# Shaping a minibinder against a UspA family protein

A proline, lying just ahead of an accessible β-strand and surrounded by binder side chains, marked this site. The target was a nucleotide-binding protein of the UspA family from Halobacteriales, and the binder was a 63-residue miniprotein.

Target sequence: MYEILMPIDTSESRGRKQAAFVTALPGASESIHVSLLYVFDDENKAETTAPRQLSGGNAAFKRLREANVGIEQVSRIGKPAEQIVSVAEELDADLLVLGGRKHSPGRSALFGSVTQSVIRQTERPVTVTGGEAAET

Starting binder: MKTLKEALLEALRKSGNKARLDPIAENMEEIEIRVEEDEKGDYVYVYFKLKGKDYVVVFPIKR

Predicted complex (target, then binder):
């Protein structure tokens, strides 16, 4: 089973694009499993809110479910980048799929601060999907 | 004659990530590869299309 960790946020557009990447991969319904992660800053919310209840998580969940991709929902509390890296190690993830690529001219990659931090903290491959970033 | 996909797979092998990325590399189109140096090592940025949409995958390689 190919294990993908998919951290989401509150952006419906980013969540949808993250899921679209996974569903475009060959054998997604048969050989891919997605852990849908949200990192909360508040324990009460983490205990009462599943990632699919957030707009980005909901958008991703719906698209993955429509494609019959196996999904697990994971909630953590703490600093986003550190928790994302920690969960990736716990799951032995094959790939991280993040949103938050900013628009960049040419071939320069420009990422949000959480995405950049995750890339620097893990040796695992990180795919970054496009978002509805500001025009540049 | 290597394709850009074959060059990508070779870079992934040197990084130790080949098995983790083989499944997605098969369908990558319009591949462009850049390497950027950082105090912790070199990072490979692979820009590609998958079914018409643009993505980038990033992973480190050892110096």
């Amino acid at each position: 089973m190919y294990e993908i960790l998919m951290p989401i946020d509150t952006s419906e557009s980013r969540g949808r694009k993250q899921a679209a990447f996974v569903t475009a991969l060959p054998g997604a319904s048969e050989s891919i499993h997605v852990s849908l992660l949200y990192v909360f800053d508040d324990e009460n919310k983490a205990e009462t809110t599943a990632p699919r209840q957030l707009s980005g998580g909901n958008a991703a969940f719906k698209r993955l479910r429509e494609a019959n991709v196996g999904i697990e929902q994971v909630s953590r509390i703490g600093k986003p980048a550190e928790q994302i890296v920690s969960v990736a190690e716990e799951l032995d993830a094959d790939l991280l799929v993040l949103g938050g690529r900013k628009h960049s001219p040419g071939r320069s990659a420009l990422f949000g601060s959480v995405t950049q931090s995750v890339i620097r903290q893990t040796e695992r491959p990180v795919t970054v999907t496009g978002g509805e970033a500001a025009e540049t | 004659m290597k394709t850009l996909k074959e060059a990508l797979l070779e870079a992934l092998r040197k990084s130790g990530n080949k098995a983790r990325l083989d499944p997605i590399a098969e369908n990558m189109e319009e591949i462009e590869i850049r390497v950027e140096e950082d105090e912790k090592g070199d990072y490979v940025y692979v820009y590609f299309k998958l079914k018409g949409k643009d993505y980038v995958v990033v992973f480190p390689i050892k110096r």

At the outset, the binder's third strand paired with the target strand, its Val56 and Val58 forming backbone hydrogen bonds with target Val128 and Val126. Its second helix lay against the proline, target Pro125, while its first two strands reached target Arg107, Phe111 and Arg120.

Every structure and outcome here reflects a computer model's view of the interface, not a laboratory result. In each round, a script made swaps in the best binder so far, called the template. Residues belong to the binder unless marked as the target's.

## Round 1: Lys53→Glu

With Lys53→Glu, predicted binding held steady. The lysine, on the third strand, had no lasting partner, whereas glutamate formed a salt bridge with target Lys17. Such pairs often barely repay the cost of shedding water, which may explain the tie. The template was unchanged.

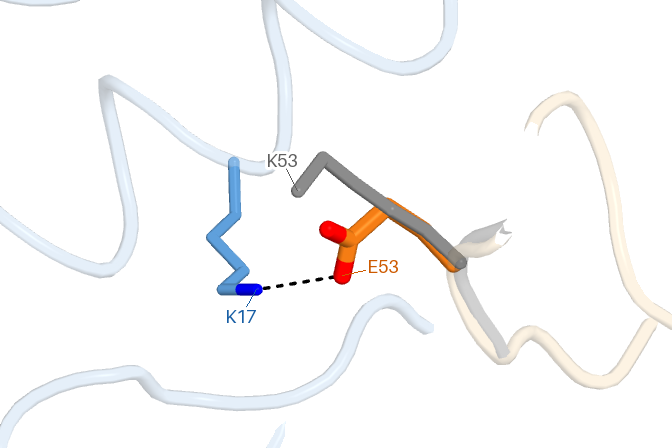
Lys53→Glu beside target Lys17, with the old side chain gray, the new one orange and target residues blue. Throughout, dashed lines are the polar contacts of just the one model drawn; the text follows the consensus of the predictions, so the two can differ.

## Round 2: Tyr45→Leu, Phe48→Tyr and Tyr55→Pro

These swaps yielded a binder expected to grip far less firmly than the template. Tyr45 had rested on target Ala109 and Phe111, and Phe48 and Tyr55 on target Phe21. The variant could not be placed reliably and was dropped. Proline may have distorted the pairing strand, although it was not tested alone.

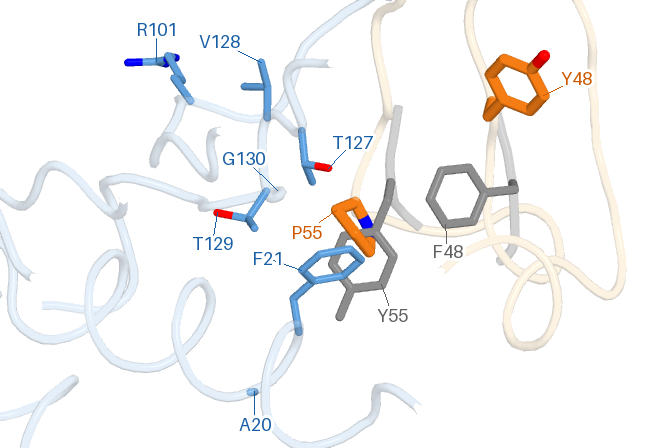
Tyr55→Pro and Phe48→Tyr near target Phe21 and Thr129.

## Round 3: Ile24→Val, Glu30→Asp and Pro60→Leu

In the predictions, this trio appeared to boost binding, and it became the template. On the second helix, Val24 met target Phe21, where isoleucine had met target Leu25. Loop position 30 had no stable contact before or after, and position 60 lost its touch on target Glu123. Elsewhere, Glu26 reached target Pro26, and Lys40 bonded to the backbone of target Arg120. The binder may have settled differently, but no single swap could be credited.

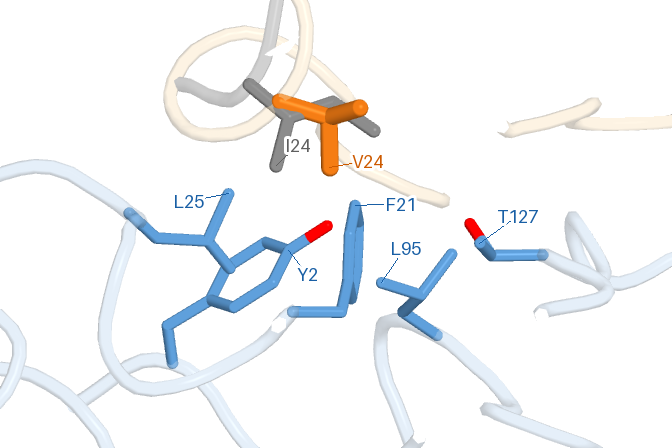
Ile24→Val among target Phe21, Leu25 and Leu95.

## Round 4: Arg20→Tyr and Tyr55→Met

With both swaps in place, modelled binding was far weaker than for the template, which was retained. Arg20, on the second helix, had lain against target Tyr2 and formed a salt bridge with target Asp94. Tyr55 had covered target Phe21 and Thr129. No dependable arrangement emerged, so the missing charge and missing ring both remained suspects.

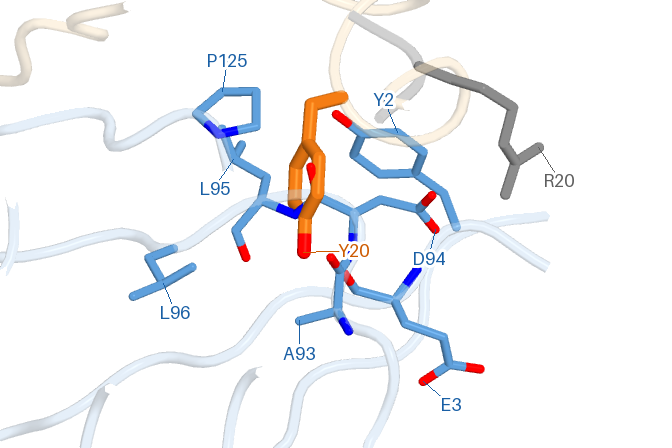
Arg20→Tyr, overlaid on the earlier design's pose, near target Tyr2 and Asp94.

## Round 5: Val58→Tyr

Val58→Tyr likely disfavored complex formation, as computed, and was discarded. Valine had rested on target Ile119. Tyrosine preserved that contact and the strand pairing, and also pressed on target Phe111, Val126 and Val128. However, neighboring Phe59 left target Pro125, suggesting that the bulky ring fitted only by displacing its surroundings.

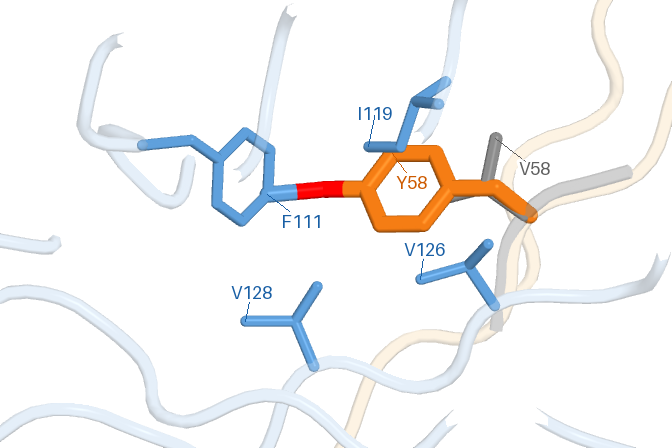
Val58→Tyr among target Phe111, Ile119, Val126 and Val128.

## Round 6: Tyr43→Arg

With Tyr43→Arg, predicted binding stayed about level, so the template kept tyrosine. On the second strand, the ring had leaned on target Ile119 and Arg120. Arginine lost the latter contact but hydrogen-bonded to the former's backbone. Target Arg107 gained a salt bridge from Asp30, along with a nearby like charge in Lys49. Gains and costs perhaps cancelled.

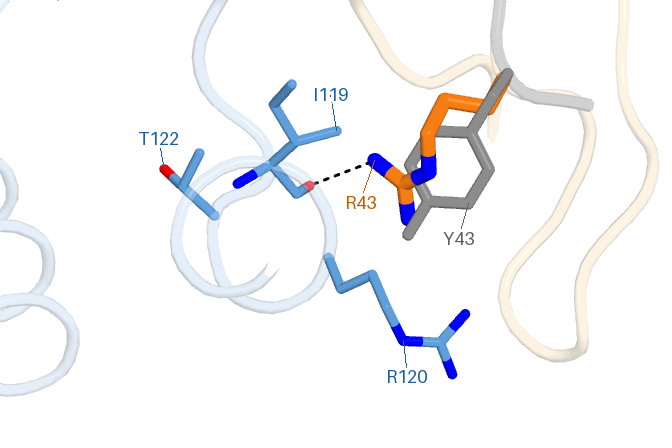
Tyr43→Arg beside target Ile119, Arg120 and Thr122.

## Round 7: Arg20→Leu and Lys51→Thr

This pair gave a binder predicted to hold the target far less firmly, and it was set aside. Leucine could not reproduce the salt bridge to target Asp94, while loop residue Lys51 had touched target Ala24. Without a trustworthy complex the cause was uncertain, though a second setback involving Arg20 suggested that it mattered.

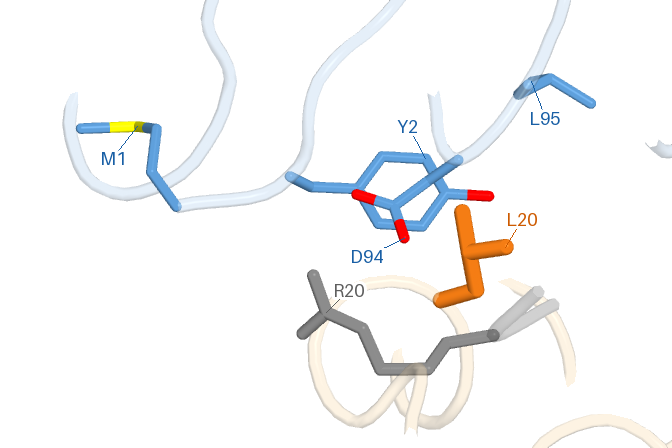
Arg20→Leu, overlaid on the earlier design's pose, near target Tyr2 and Asp94.

## Round 8: Pro23→Val

In the model, Pro23→Val appeared to compromise binding and was not kept. This helix position moved from target Tyr2 to target Pro26. Although Asp54 gained a backbone bond to target Gly130, Arg20 lost its salt bridge and Leu21 left target Pro125. The rigid proline had perhaps helped to position the helix.

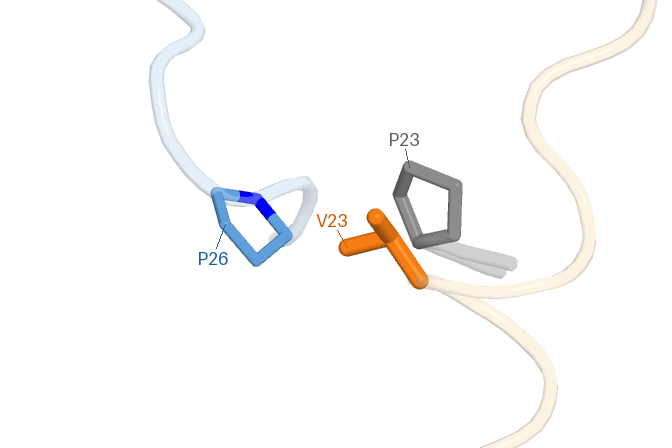
Pro23→Val beside target Pro26, with the old binder overlaid on the new pose.

## Round 9: Tyr43→Met and Leu50→Tyr

With these swaps in place, computed binding was much weaker, and the template stood. Met43 reached target Ile119 but no longer target Arg120. Farther along the second strand, Tyr50 bonded to the backbone of target Ala24 but gave up leucine's contact with target Phe21. Glu26 and Phe59 also lost contacts, so poorer overall packing may have outweighed the new hydrogen bonding.

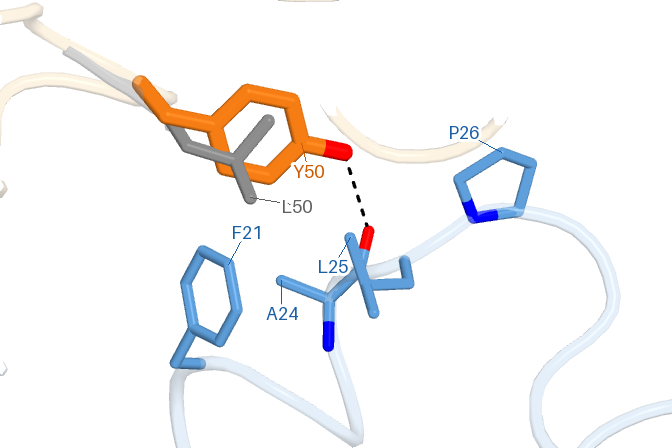
Leu50→Tyr near target Phe21, Ala24 and Leu25.

## Round 10: Arg20→Lys and Val24→Leu

Together, these swaps were predicted to disfavor complex formation, and neither was kept. Leu24 still met target Phe21, and Lys20 still met target Tyr2, but the salt bridge to target Asp94 vanished. Lysine is shorter than arginine and lacks its forked tip, so charge alone may have been insufficient. The larger leucine could also have contributed.

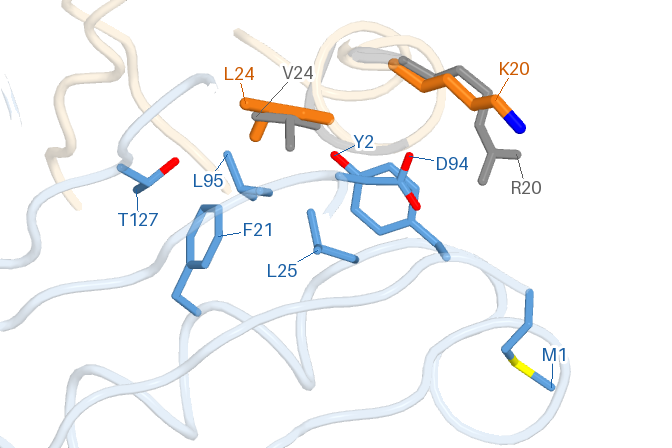
Arg20→Lys and Val24→Leu near target Tyr2, Phe21 and Asp94.

## Round 11: Arg20→Asn, Pro23→Glu and Tyr45→Phe

With all three swaps, predicted binding weakened sharply, leaving the template as it was. Arg20 and Pro23 had both touched target Tyr2, and Tyr45 had touched target Phe111. The variant found no convincing placement. Removing a positive charge and adding a negative one plausibly made the helix a poor partner for target Asp94.

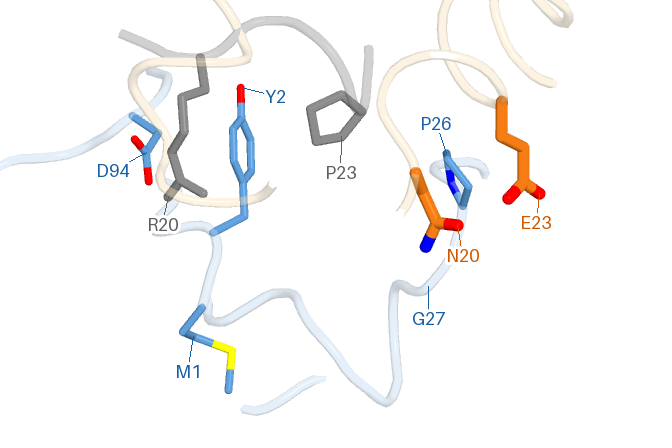
Arg20→Asn and Pro23→Glu, overlaid on the earlier design's pose, near target Tyr2, Pro26 and Asp94.

## Round 12: Arg34→Lys, Asp38→His and Val58→Glu

These swaps produced a binder expected to grip less firmly, and it was dropped. On the first strand, Lys34 traded packing against target Arg107 for a bond to its backbone, and His38 lost aspartate's salt bridge with target Arg120. Glu58 maintained strand pairing but set a charge against nonpolar target Ile119. Either of the last two changes could have explained the decline.

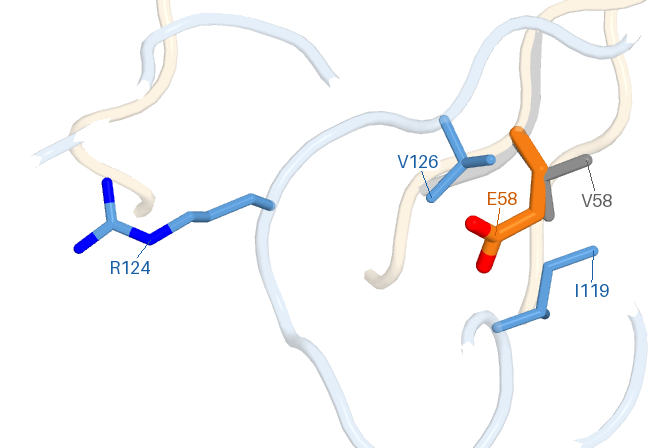
Val58→Glu near target Ile119, Arg124 and Val126.

## Round 13: Asn17→Gln and Tyr43→Arg

As modelled, this pair appeared to boost binding, and both entered the template. On the second helix, the longer Gln17 kept asparagine's bond to the backbone of target Glu123 and also reached target Pro125. Arg43 retained tyrosine's packing while bonding to the backbones of target Ile119, Arg120 and Thr122, where a helix end offered carbonyls suited to arginine. Because Tyr43→Arg alone had been neutral, the gain probably required Gln17, by itself or in cooperation.

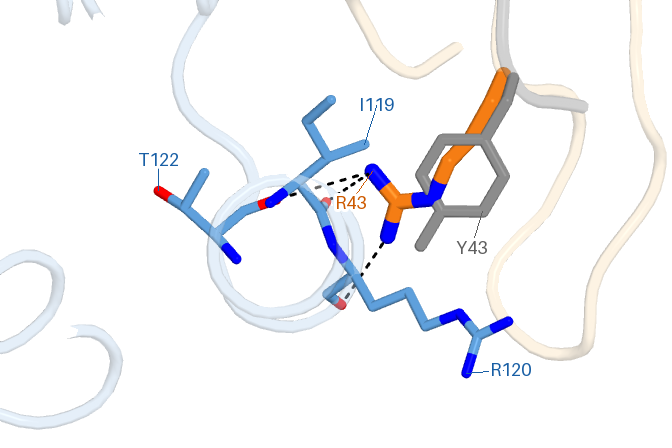
Tyr43→Arg with target Ile119, Arg120 and Thr122.

## Round 14: Leu50→Lys

With Leu50→Lys in place, predicted binding was stronger than for the template, and the swap was carried forward. Leucine had rested on target Phe21 and Ala24, whereas lysine only grazed target Leu25. Pro23 gained contact with target Pro26, and Lys51 left target Ala24. These contacts did not readily explain the improvement.

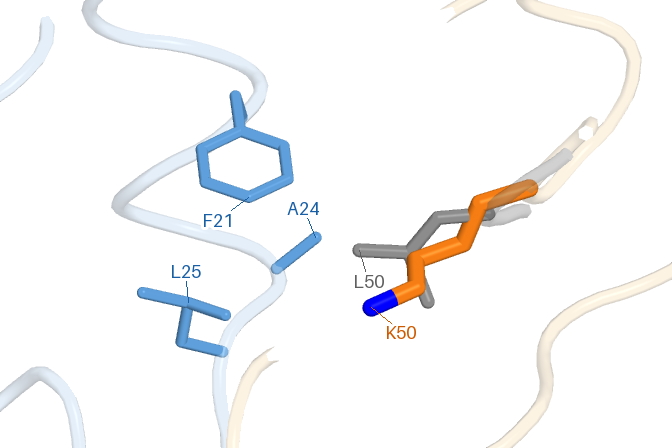
Leu50→Lys near target Phe21, Ala24 and Leu25.

## Round 15: Gln17→Asn and Val57→Leu

These swaps likely disfavored complex formation, by a large computed margin, and were rejected. Asn17 lost the bond to target Glu123 and merely brushed target Pro125, while Arg43 stopped packing against target Arg120. Position 57, on the pairing strand, made only glancing contacts with either side chain. The result fitted a need for glutamine's reach, though leucine's lower strand preference may also have mattered.

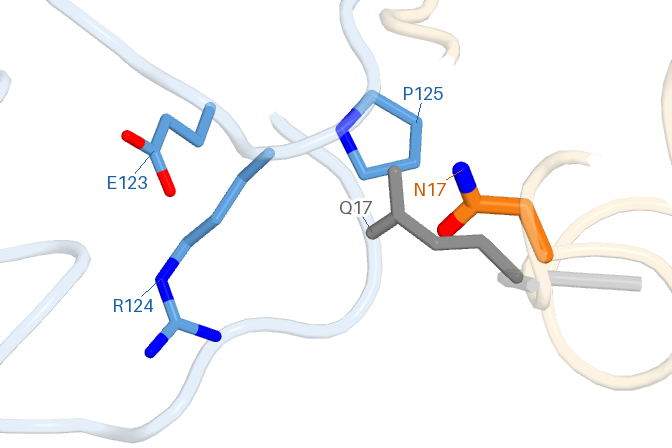
Gln17→Asn beside target Glu123, Arg124 and Pro125.

## Round 16: Arg20→Lys, Arg43→Tyr and Lys50→Leu

With this trio, modelled binding weakened greatly, and the template was retained. Lys20 lacked the salt bridges that arginine by then made with target Asp92 and Asp94, and Tyr43 lost the bonds to the target backbone. Leu50 regained target Phe21 and Ala24, and Glu36 and Asp38 paired with target Arg120, but these gains apparently did not compensate.

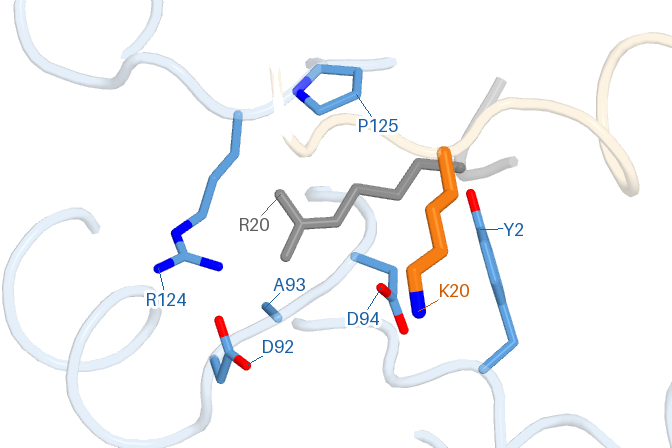
Arg20→Lys near target Tyr2, Asp92 and Asp94.

## Round 17: Ala19→Tyr, Asp30→Ile and Lys62→Gln

In the predictions, these swaps appeared neutral, and they were not adopted. Helix position 19 only skimmed the target in either form. Ile30 lost aspartate's bonds with target Arg107, and near the chain's end Gln62 replaced a salt bridge to target Glu123 with a hydrogen bond. Those charge pairs perhaps contributed little, unless opposing effects masked their loss.

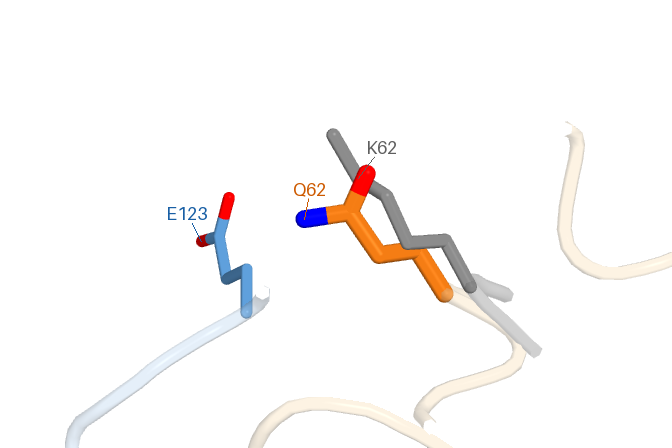
Lys62→Gln beside target Glu123.

## Round 18: Ile31→Tyr, Arg43→Leu and Lys53→Tyr

This combination yielded a binder predicted to grip far less firmly, and it was discarded. Loop residue Ile31 had scarcely reached target Arg107, and Lys53 had sat near the like charge of target Arg63. No reliable complex was obtained, but the likeliest cause was leucine's inability to replace the side-chain hydrogen bonds of Arg43.

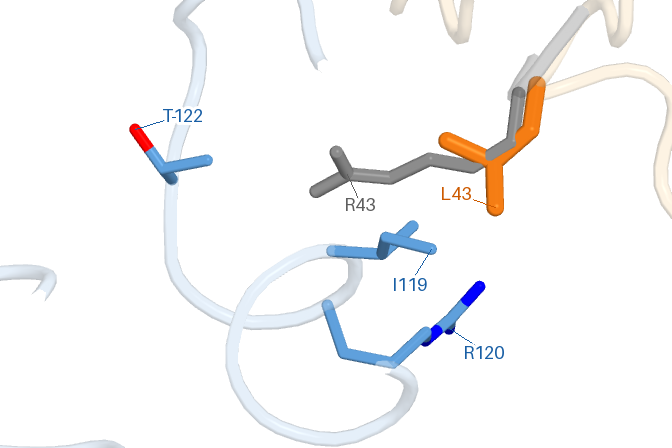
Arg43→Leu near target Ile119, Arg120 and Thr122.

## The resulting design

The best design came from round 14. It carried Asn17→Gln, Ile24→Val, Glu30→Asp, Tyr43→Arg, Leu50→Lys and Pro60→Leu. Its interface was modelled with confidence, and its predicted binding was far better than at the start.

Final binder: MKTLKEALLEALRKSGQKARLDPVAENMEDIEIRVEEDEKGDRVYVYFKKKGKDYVVVFLIKR

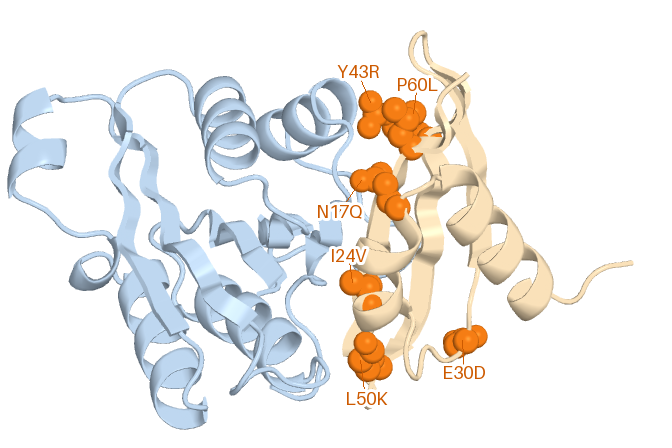
The whole final complex, with the target pale blue, the binder pale orange and side chains that differ from the start as orange spheres.

## What the target asked of a binder

The predictions favored a binder strand paired with target Val126, Val128 and Gly130. Along it, Tyr55 covered target Phe21, and the compact, nonpolar Val56 and Val58 faced target Phe111 and Ile119. On the second helix, they favored glutamine at 17 to reach the backbone of target Glu123, arginine at 20 for target Asp92 and Asp94, proline at 23 and a small nonpolar residue at 24. On the second strand, they preferred lysine to leucine at 50 and, alongside Gln17, arginine at 43 to bond with the target's helix end.

The clearest changes to avoid, each tested alone, were tyrosine at 58 and valine at 23. Every design that replaced Arg20, Tyr55 or the established Arg43, or put a charge at 58, also had weaker predicted binding, although other swaps always came with them. Extra contacts did not by themselves ensure a better prediction, especially when they came at the expense of existing ones.